# Mutating a minibinder against a DUF4258 protein

The target is a DUF4258 domain-containing protein from Candidatus Melainabacteria bacterium.

Target sequence: MDFSSIDFRLHAVQRMYERGITTVDVKEVMKNGKIIEQYLDDKPFPSYLISGFINEKSLHIVVAIDNKTKKAIIITVYEPDPKLWQAGFEKRR

Starting binder: MVEISDEELKLALRQAGRRVEELEVPEAIRFDRIYRLIQRRPARGTVELDEEDAAVIAKALGDEEQLRAFDDLDPEELERLIEIARRLQ

Modelled complex:
């Protein structure tokens, strides 16, 4: 996953605000997180699910990568639900 | 195809965005596209949703029990959302 800039969709910003998630948190997880799902045939751009931790809080980021402009587009951000994800939040139940 | 007013769709999308973790990644991408398209439409029209778009919104909205689990929806909004969720299924 190759990118040089990060853009946020409006509803991603709204979710971040509601959950107290900052752009610094998102950038940290984008840098140090793990790709746990990828959809290379998604249109118009390939998409990824990134998993990481900020302190003890697990975050998932849905991101699309425009490979021509090297722009990462943050579609949404959330705290994964343990009812849907196994411990560690890397595998669906 | 499902017909829905712009006002109803905006209400549904705002609420559906609160359950984005229920969506698979490709569904979240489709949700984003729908959300962005409706932002550019006049608030006084109607939209015909294809079956795939309707299904994604319905999945994110959830059923009546899931909608009632939110404690910050006023009664009129809640009933409208329940009705919209039924129509999108």
């Amino acid at each position: 996953m190759d990118f040089s800039s990060i853009d946020f969709r409006l509803h991603a910003v709204q979710r971040m605000y509601e959950r107290g998630i900052t752009t610094v948190d998102v950038k940290e997880v984008m840098k140090n997180g793990k790709i746990i799902e990828q959809y290379l045939d998604d249109k118009p751009f390939p998409s990824y699910l990134i998993s990481g931790f900020i302190n003890e809080k697990s975050l998932h980021i849905v991101v699309a990568i425009d490979n021509k402009t090297k722009k990462a587009i943050i579609i949404t951000v959330y705290e994964p639900d343990p009812k849907l994800w196994q411990a560690g939040f890397e595998k669906r139940r | 195809m499902v017909e829905i007013s712009d006002e109803e769709l905006k209400l549904a999308l705002r609420q559906a965005g609160r359950r984005v973790e229920e969506l698979e990644v490709p569904e979240a991408i489709r949700f984003d596209r729908i959300y962005r398209l409706i932002q550019r439409r006049p608030a006084r029209g109607t939209v015909e949703l294809d079956e795939e778009d309707a299904a994604v919104i319905a999945k994110a909205l959830g059923d009546e029990e899931q909608l009632r689990a939110f404690d910050d929806l006023d009664p009129e909004e809640l009933e409208r959302l329940i009705e919209i969720a039924r129509r999108l299924q």

Every structure and every change in binding here is predicted, not measured.

## P26E/R36W

Before we order P26E/R36W, does it hurt predicted binding?

Prediction: Yes, badly. In the starting binder, helix 2 rests P26 against target Y39 and R36 against target R9. The candidate has no reliable pose, and neither mutation can be blamed alone.

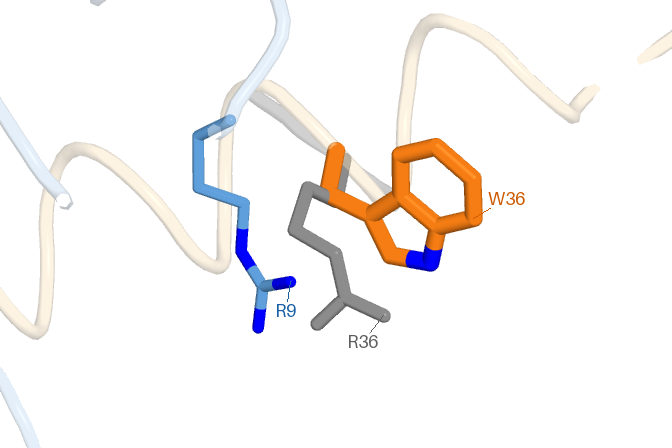
R36W beside target R9, overlaid on the earlier pose, with the old side chain gray, the new one orange and target residues blue. Only one of the repeated predictions is pictured each time, with dashes for its possible hydrogen bonds; the discussion ignores those that don't recur across predictions.

## A28G

If the binder carried A28G, would its modelled binding get stronger?

Prediction: No, it would weaken sharply. A28, in helix 2, only grazes target V62 and I75, yet glycine leaves the docking uncertain. Its flexibility may destabilize the helix.

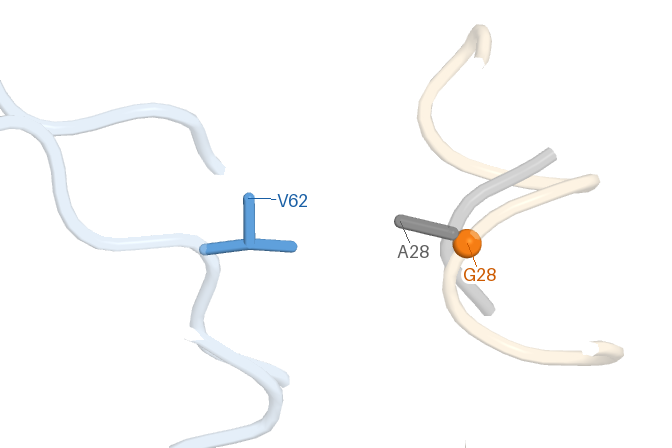
A28G near target V62.

## V25P

Does V25P make a better or a worse binder in the model?

Prediction: A much worse one. V25, early in helix 2, nestles against target Y39, L49 and V62. Proline gives no dependable pose, perhaps because its ring fits this hydrophobic patch poorly.

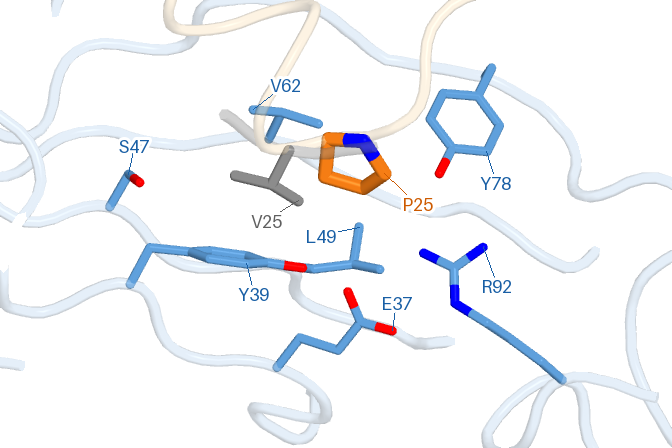
V25P with target Y39, L49 and V62.

## R14K/E21Q

Would R14K/E21Q harm predicted binding?

Prediction: No, it helps, and this candidate becomes the running best. Both mutations lie in helix 1, where position 14 makes no steady target contact before or after. Q21 keeps the packing E21 had on target Y78, adds L84, and hydrogen-bonds to the target backbone at E79 and D81. Elsewhere, binder E24 gains packing on target R92, while binder R18 loses a backbone hydrogen bond to target R15.

Glutamine can donate hydrogen bonds that charged glutamate cannot, making E21Q the likelier contributor, though it is not tested alone.

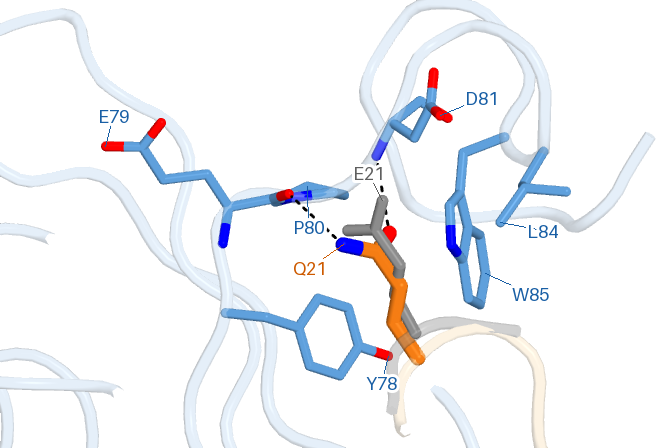
E21Q with target Y78, E79, D81 and L84.

## P26H

With P26H, would we expect tighter binding?

Prediction: No, much weaker. Histidine replaces the proline lying against target Y39, and no convincing pose remains. Proline may both suit that aromatic face and steady the start of helix 2.

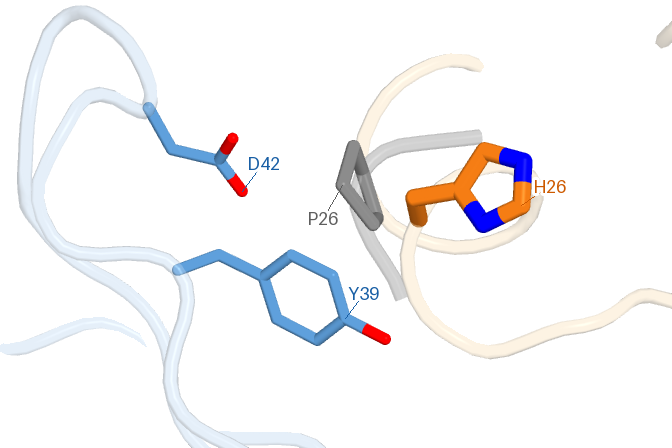
P26H with target Y39 and D42.

## Q21M

Is the binder expected to be better or worse with Q21M?

Prediction: Far worse. The model can no longer place it with confidence. Methionine could plausibly pack on target Y78 and L84, but it lacks the amide, suggesting that the hydrogen bonds to target E79 and D81 matter.

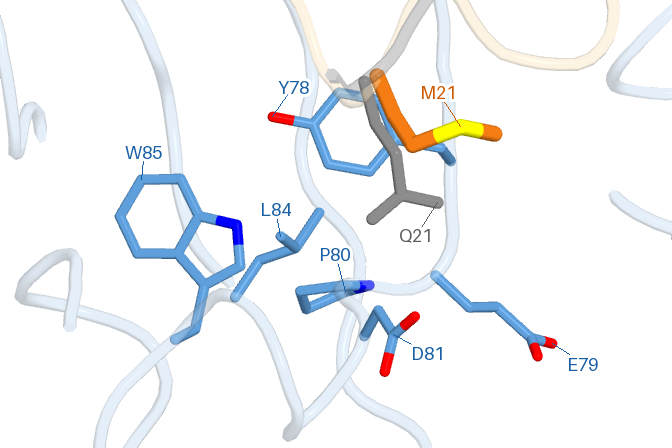
Q21M overlaid on the earlier pose, with target Y78, E79, D81 and L84.

## E22Y

Before E22Y goes on the order sheet, does it hurt modelled binding?

Prediction: Yes, severely. E22, in helix 1, only brushes target L84, whereas tyrosine packs against it. Binder E24 meanwhile loses its packing on target R92. That trade may be unfavorable, but it hardly explains so large a drop.

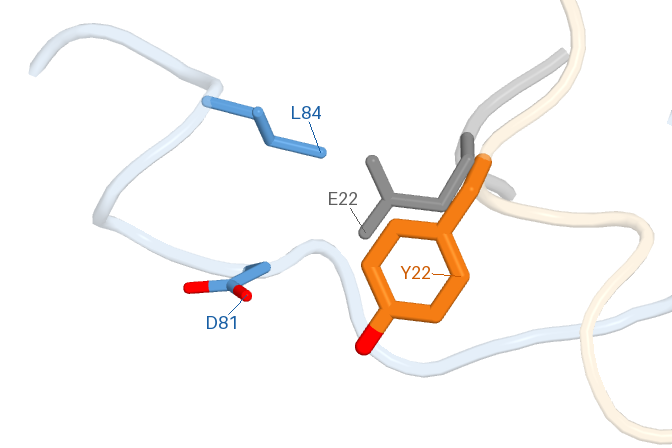
E22Y with target D81 and L84.

## L23E

Would L23E strengthen predicted binding?

Prediction: No, it would weaken it greatly. L23, in the loop between helices 1 and 2, scarcely meets target R92. Glutamate might seem a natural partner for that arginine, yet no trustworthy pose emerges. Leucine may instead help shape the loop.

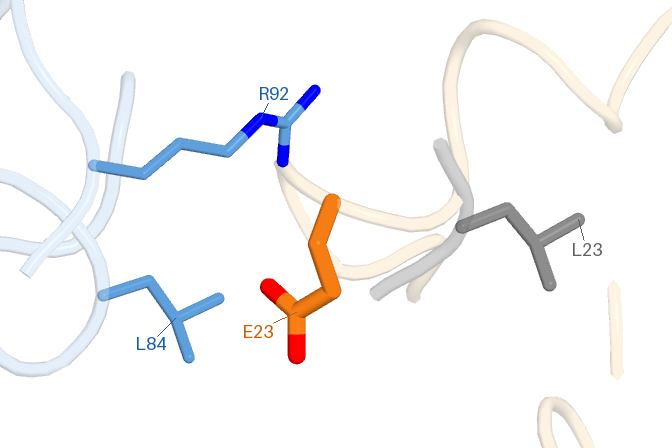
L23E overlaid on the earlier pose, with target L84 and R92.

## L23V/E24D

How would you judge L23V/E24D: better or worse in the model?

Prediction: Much worse. Valine, like leucine, only skims target R92. Its loop neighbor E24 packs and forms a salt bridge with R92, despite lying near the target's acidic E37, whereas D24 holds no steady contact. Aspartate may be too short, although L23V could share the blame.

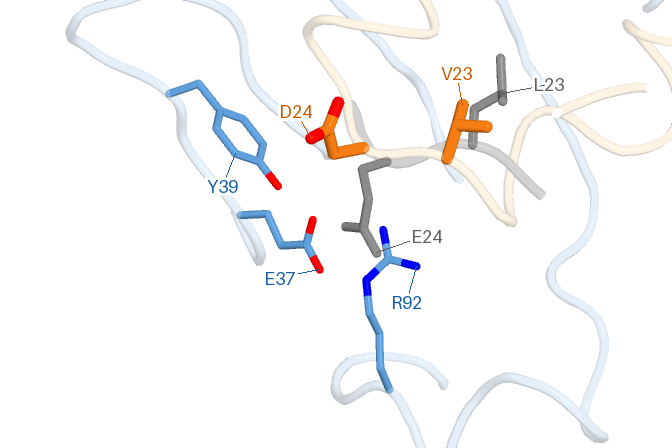
L23V/E24D with target E37, Y39 and R92.

## E22D/R33K

Does E22D/R33K cost us any predicted binding?

Prediction: Yes, a great deal. Both mutations preserve charge, yet the pose becomes unreliable. E22 has only marginal contact with target L84, and R33, in helix 2, has no steady partner on the target, so the contacts offer no explanation.

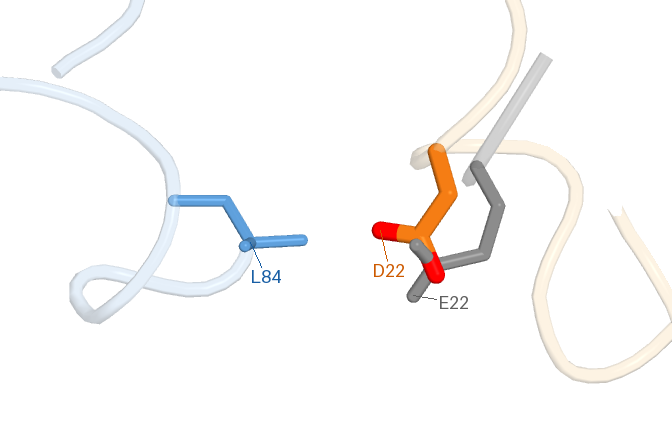
E22D near target L84.

## E22R

If the binder carried E22R, would modelled binding get stronger?

Prediction: Yes, it would, and E22R joins R14K/E21Q in the running best. Arginine gives up the faint touch on target L84 and finds no steady partner, while binder G17 gains a backbone hydrogen bond to target H11.

A positive charge may suit the vicinity of target D81, which lies near E22 in the starting design. Simply removing the acid seems insufficient, since tyrosine does that too.

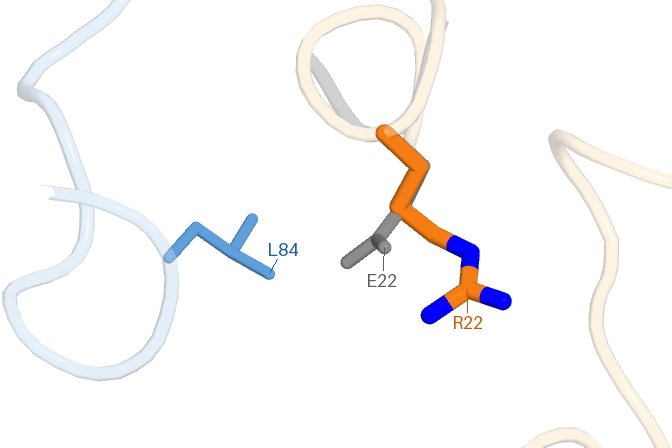
E22R near target L84.

## E24R

Does E24R yield a better or a worse predicted binder?

Prediction: Neither; it stays comparable, and the running best keeps E24. Glutamate forms a salt bridge with target R92 and sits near the like-charged target E37. Arginine reverses this, bridging to E37 while still packing on R92. Each has one attraction and one repulsion, which plausibly evens out.

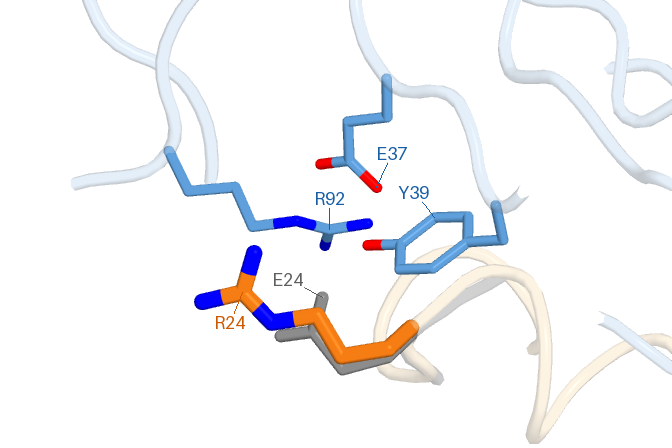
E24R with target E37, Y39 and R92.

## L23E/V25H

Before we order L23E/V25H, should we expect binding to suffer?

Prediction: Yes, heavily. The loop leucine near target R92 and the valine against target Y39 and L49 both turn polar, and the docking becomes doubtful. L23E is already damaging alone, so this says little about histidine.

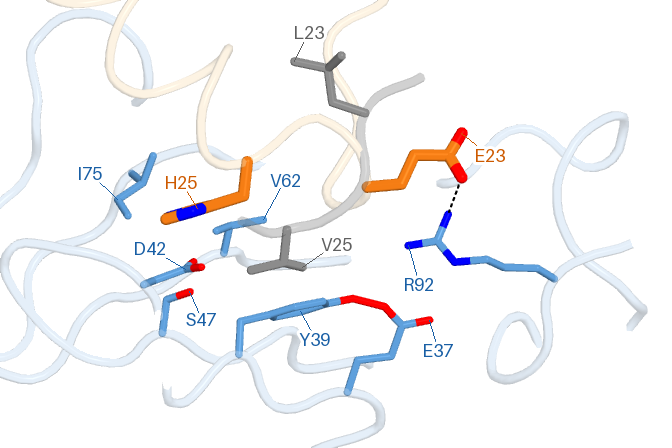
L23E/V25H with target Y39, V62 and R92.

## A28W/R36Q

Would A28W/R36Q tighten modelled binding?

Prediction: No, it would loosen it considerably. Where alanine just reaches target V62 and I75, tryptophan packs on both, plus H11 and T76. Q36 still lies against target R9, without arginine's like charge, and binder Q21 adds packing on target D81. However, binder E24 loses its salt bridge to target R92 and no longer sits near E37.

The bulky ring may push the binder out of position, though the two mutations are not separated. More contact need not mean a better fit.

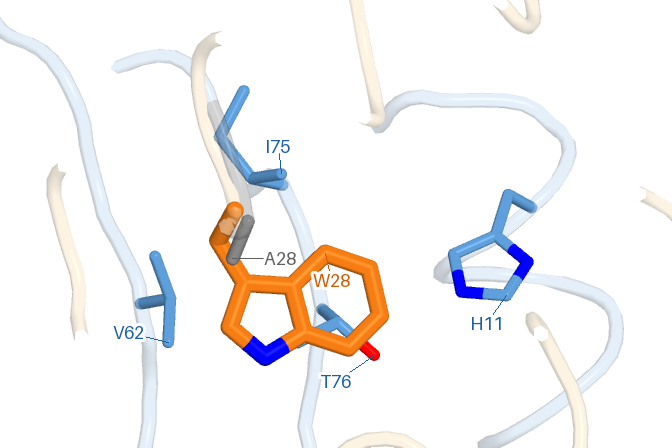
A28W with target H11, V62, I75 and T76.

## F31R

Is F31R a change for better or worse in the model?

Prediction: For the worse, by a wide margin. F31, in helix 2, touches target H11 only lightly, yet arginine leaves no credible pose. The ring may support the binder's fold, or this spot may tolerate charge poorly.

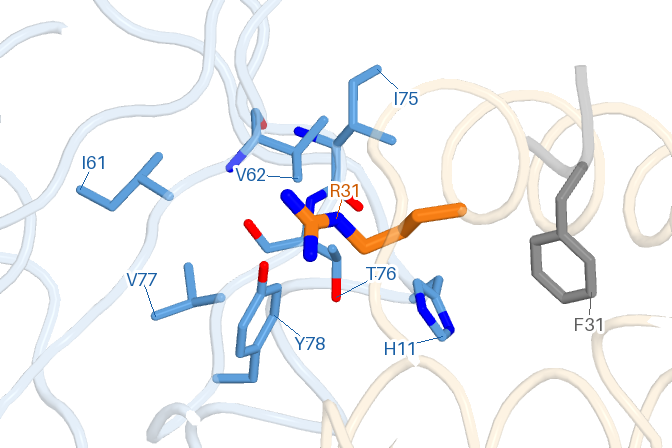
F31R overlaid on the earlier pose, with target H11, I75 and T76.

## P26L

Would P26L damage predicted binding?

Prediction: Yes, greatly. P26 now packs against target Y39 and D42, and leucine in its place gives no settled pose. Since histidine also fares badly, proline's compact, rigid shape probably matters more than hydrophobicity alone.

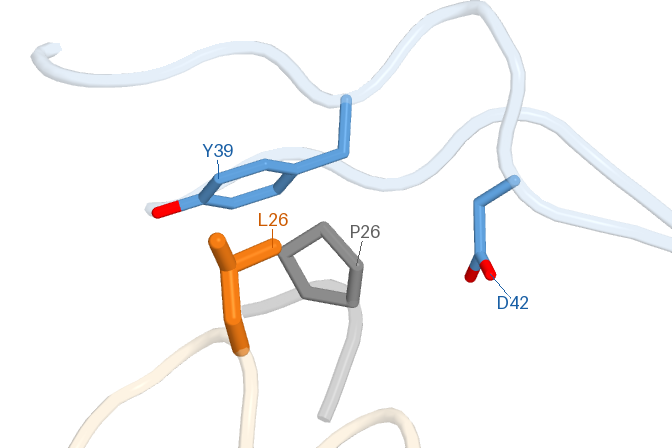
P26L with target Y39 and D42.

## R36E

With R36E, would the binder be expected to hold more tightly?

Prediction: Yes, it would, and R36E enters the running best. R36 places a positive charge against target R9. Glutamate keeps that packing, forms a salt bridge with R9, and both packs on target L10 and hydrogen-bonds to its backbone. Binder Y35 and Q39 also settle against L10. Turning repulsion into attraction probably draws this end of helix 2 onto the target.

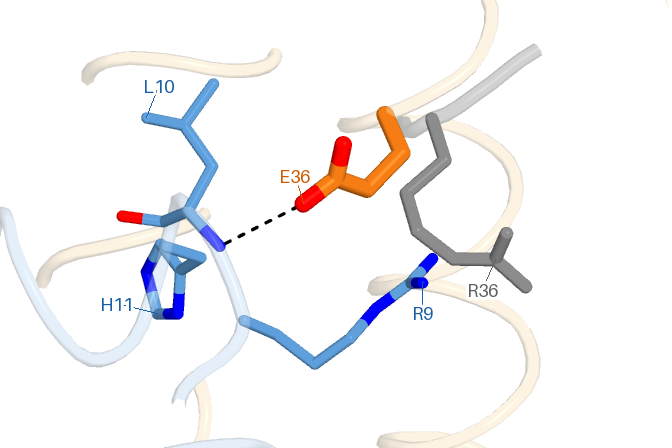
R36E with target R9, L10 and H11.

## V25S

Does V25S leave us a better or a worse predicted binder?

Prediction: A far worse one. Small, polar serine replaces the valine against target Y39, and the binder's placement becomes uncertain. Together with V25P, this suggests a need for valine's branched, nonpolar shape.

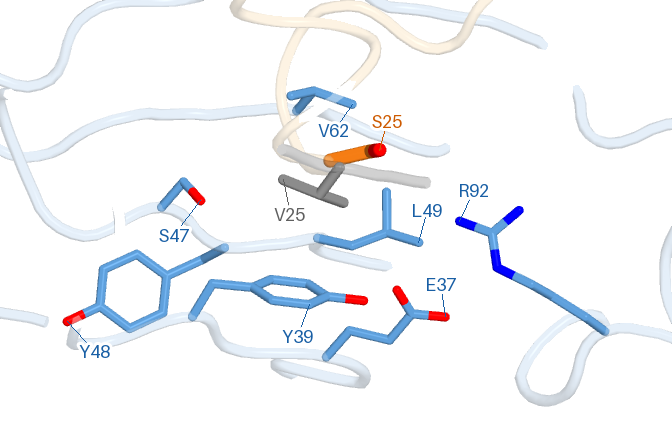
V25S overlaid on the earlier pose, with target Y39, L49 and V62.

## What this target wants

The best design overall carries R14K/E21Q/E22R/R36E. It is predicted to bind far better than the start, with a confidently modelled interface.

Final binder: MVEISDEELKLALKQAGRRVQRLEVPEAIRFDRIYELIQRRPARGTVELDEEDAAVIAKALGDEEQLRAFDDLDPEELERLIEIARRLQ

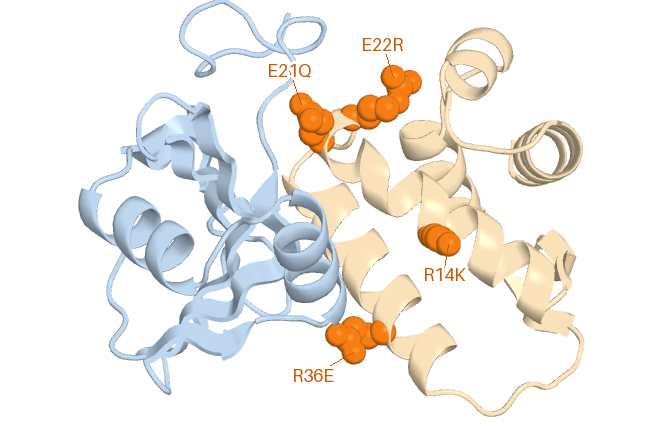
The final complex, with the target pale blue, the binder pale orange and side chains that differ from the start as orange spheres.

The predictions favor a nonpolar center with polar anchors on either side. In the center, binder V25 and P26 rest on target Y39, and binder I29 on target S47 and I75. Binder V20, F31 and Y35 pack around target H11.

On one side, the model prefers glutamine at binder position 21, hydrogen-bonding to target W85 and the backbone of E79 and D81. Arginine is favored at 22, and position 24 accepts a long side chain of either charge between target E37 and R92. On the other side, target R9 calls for acidic partners, supplied by binder D32 and E36.

The predictions argue against replacing binder V25 or P26, removing the amide at 21, or facing target R9 with a positive charge. They also favor keeping binder L23, A28 and F31, where even slight contact with the target does not make a residue safe to change.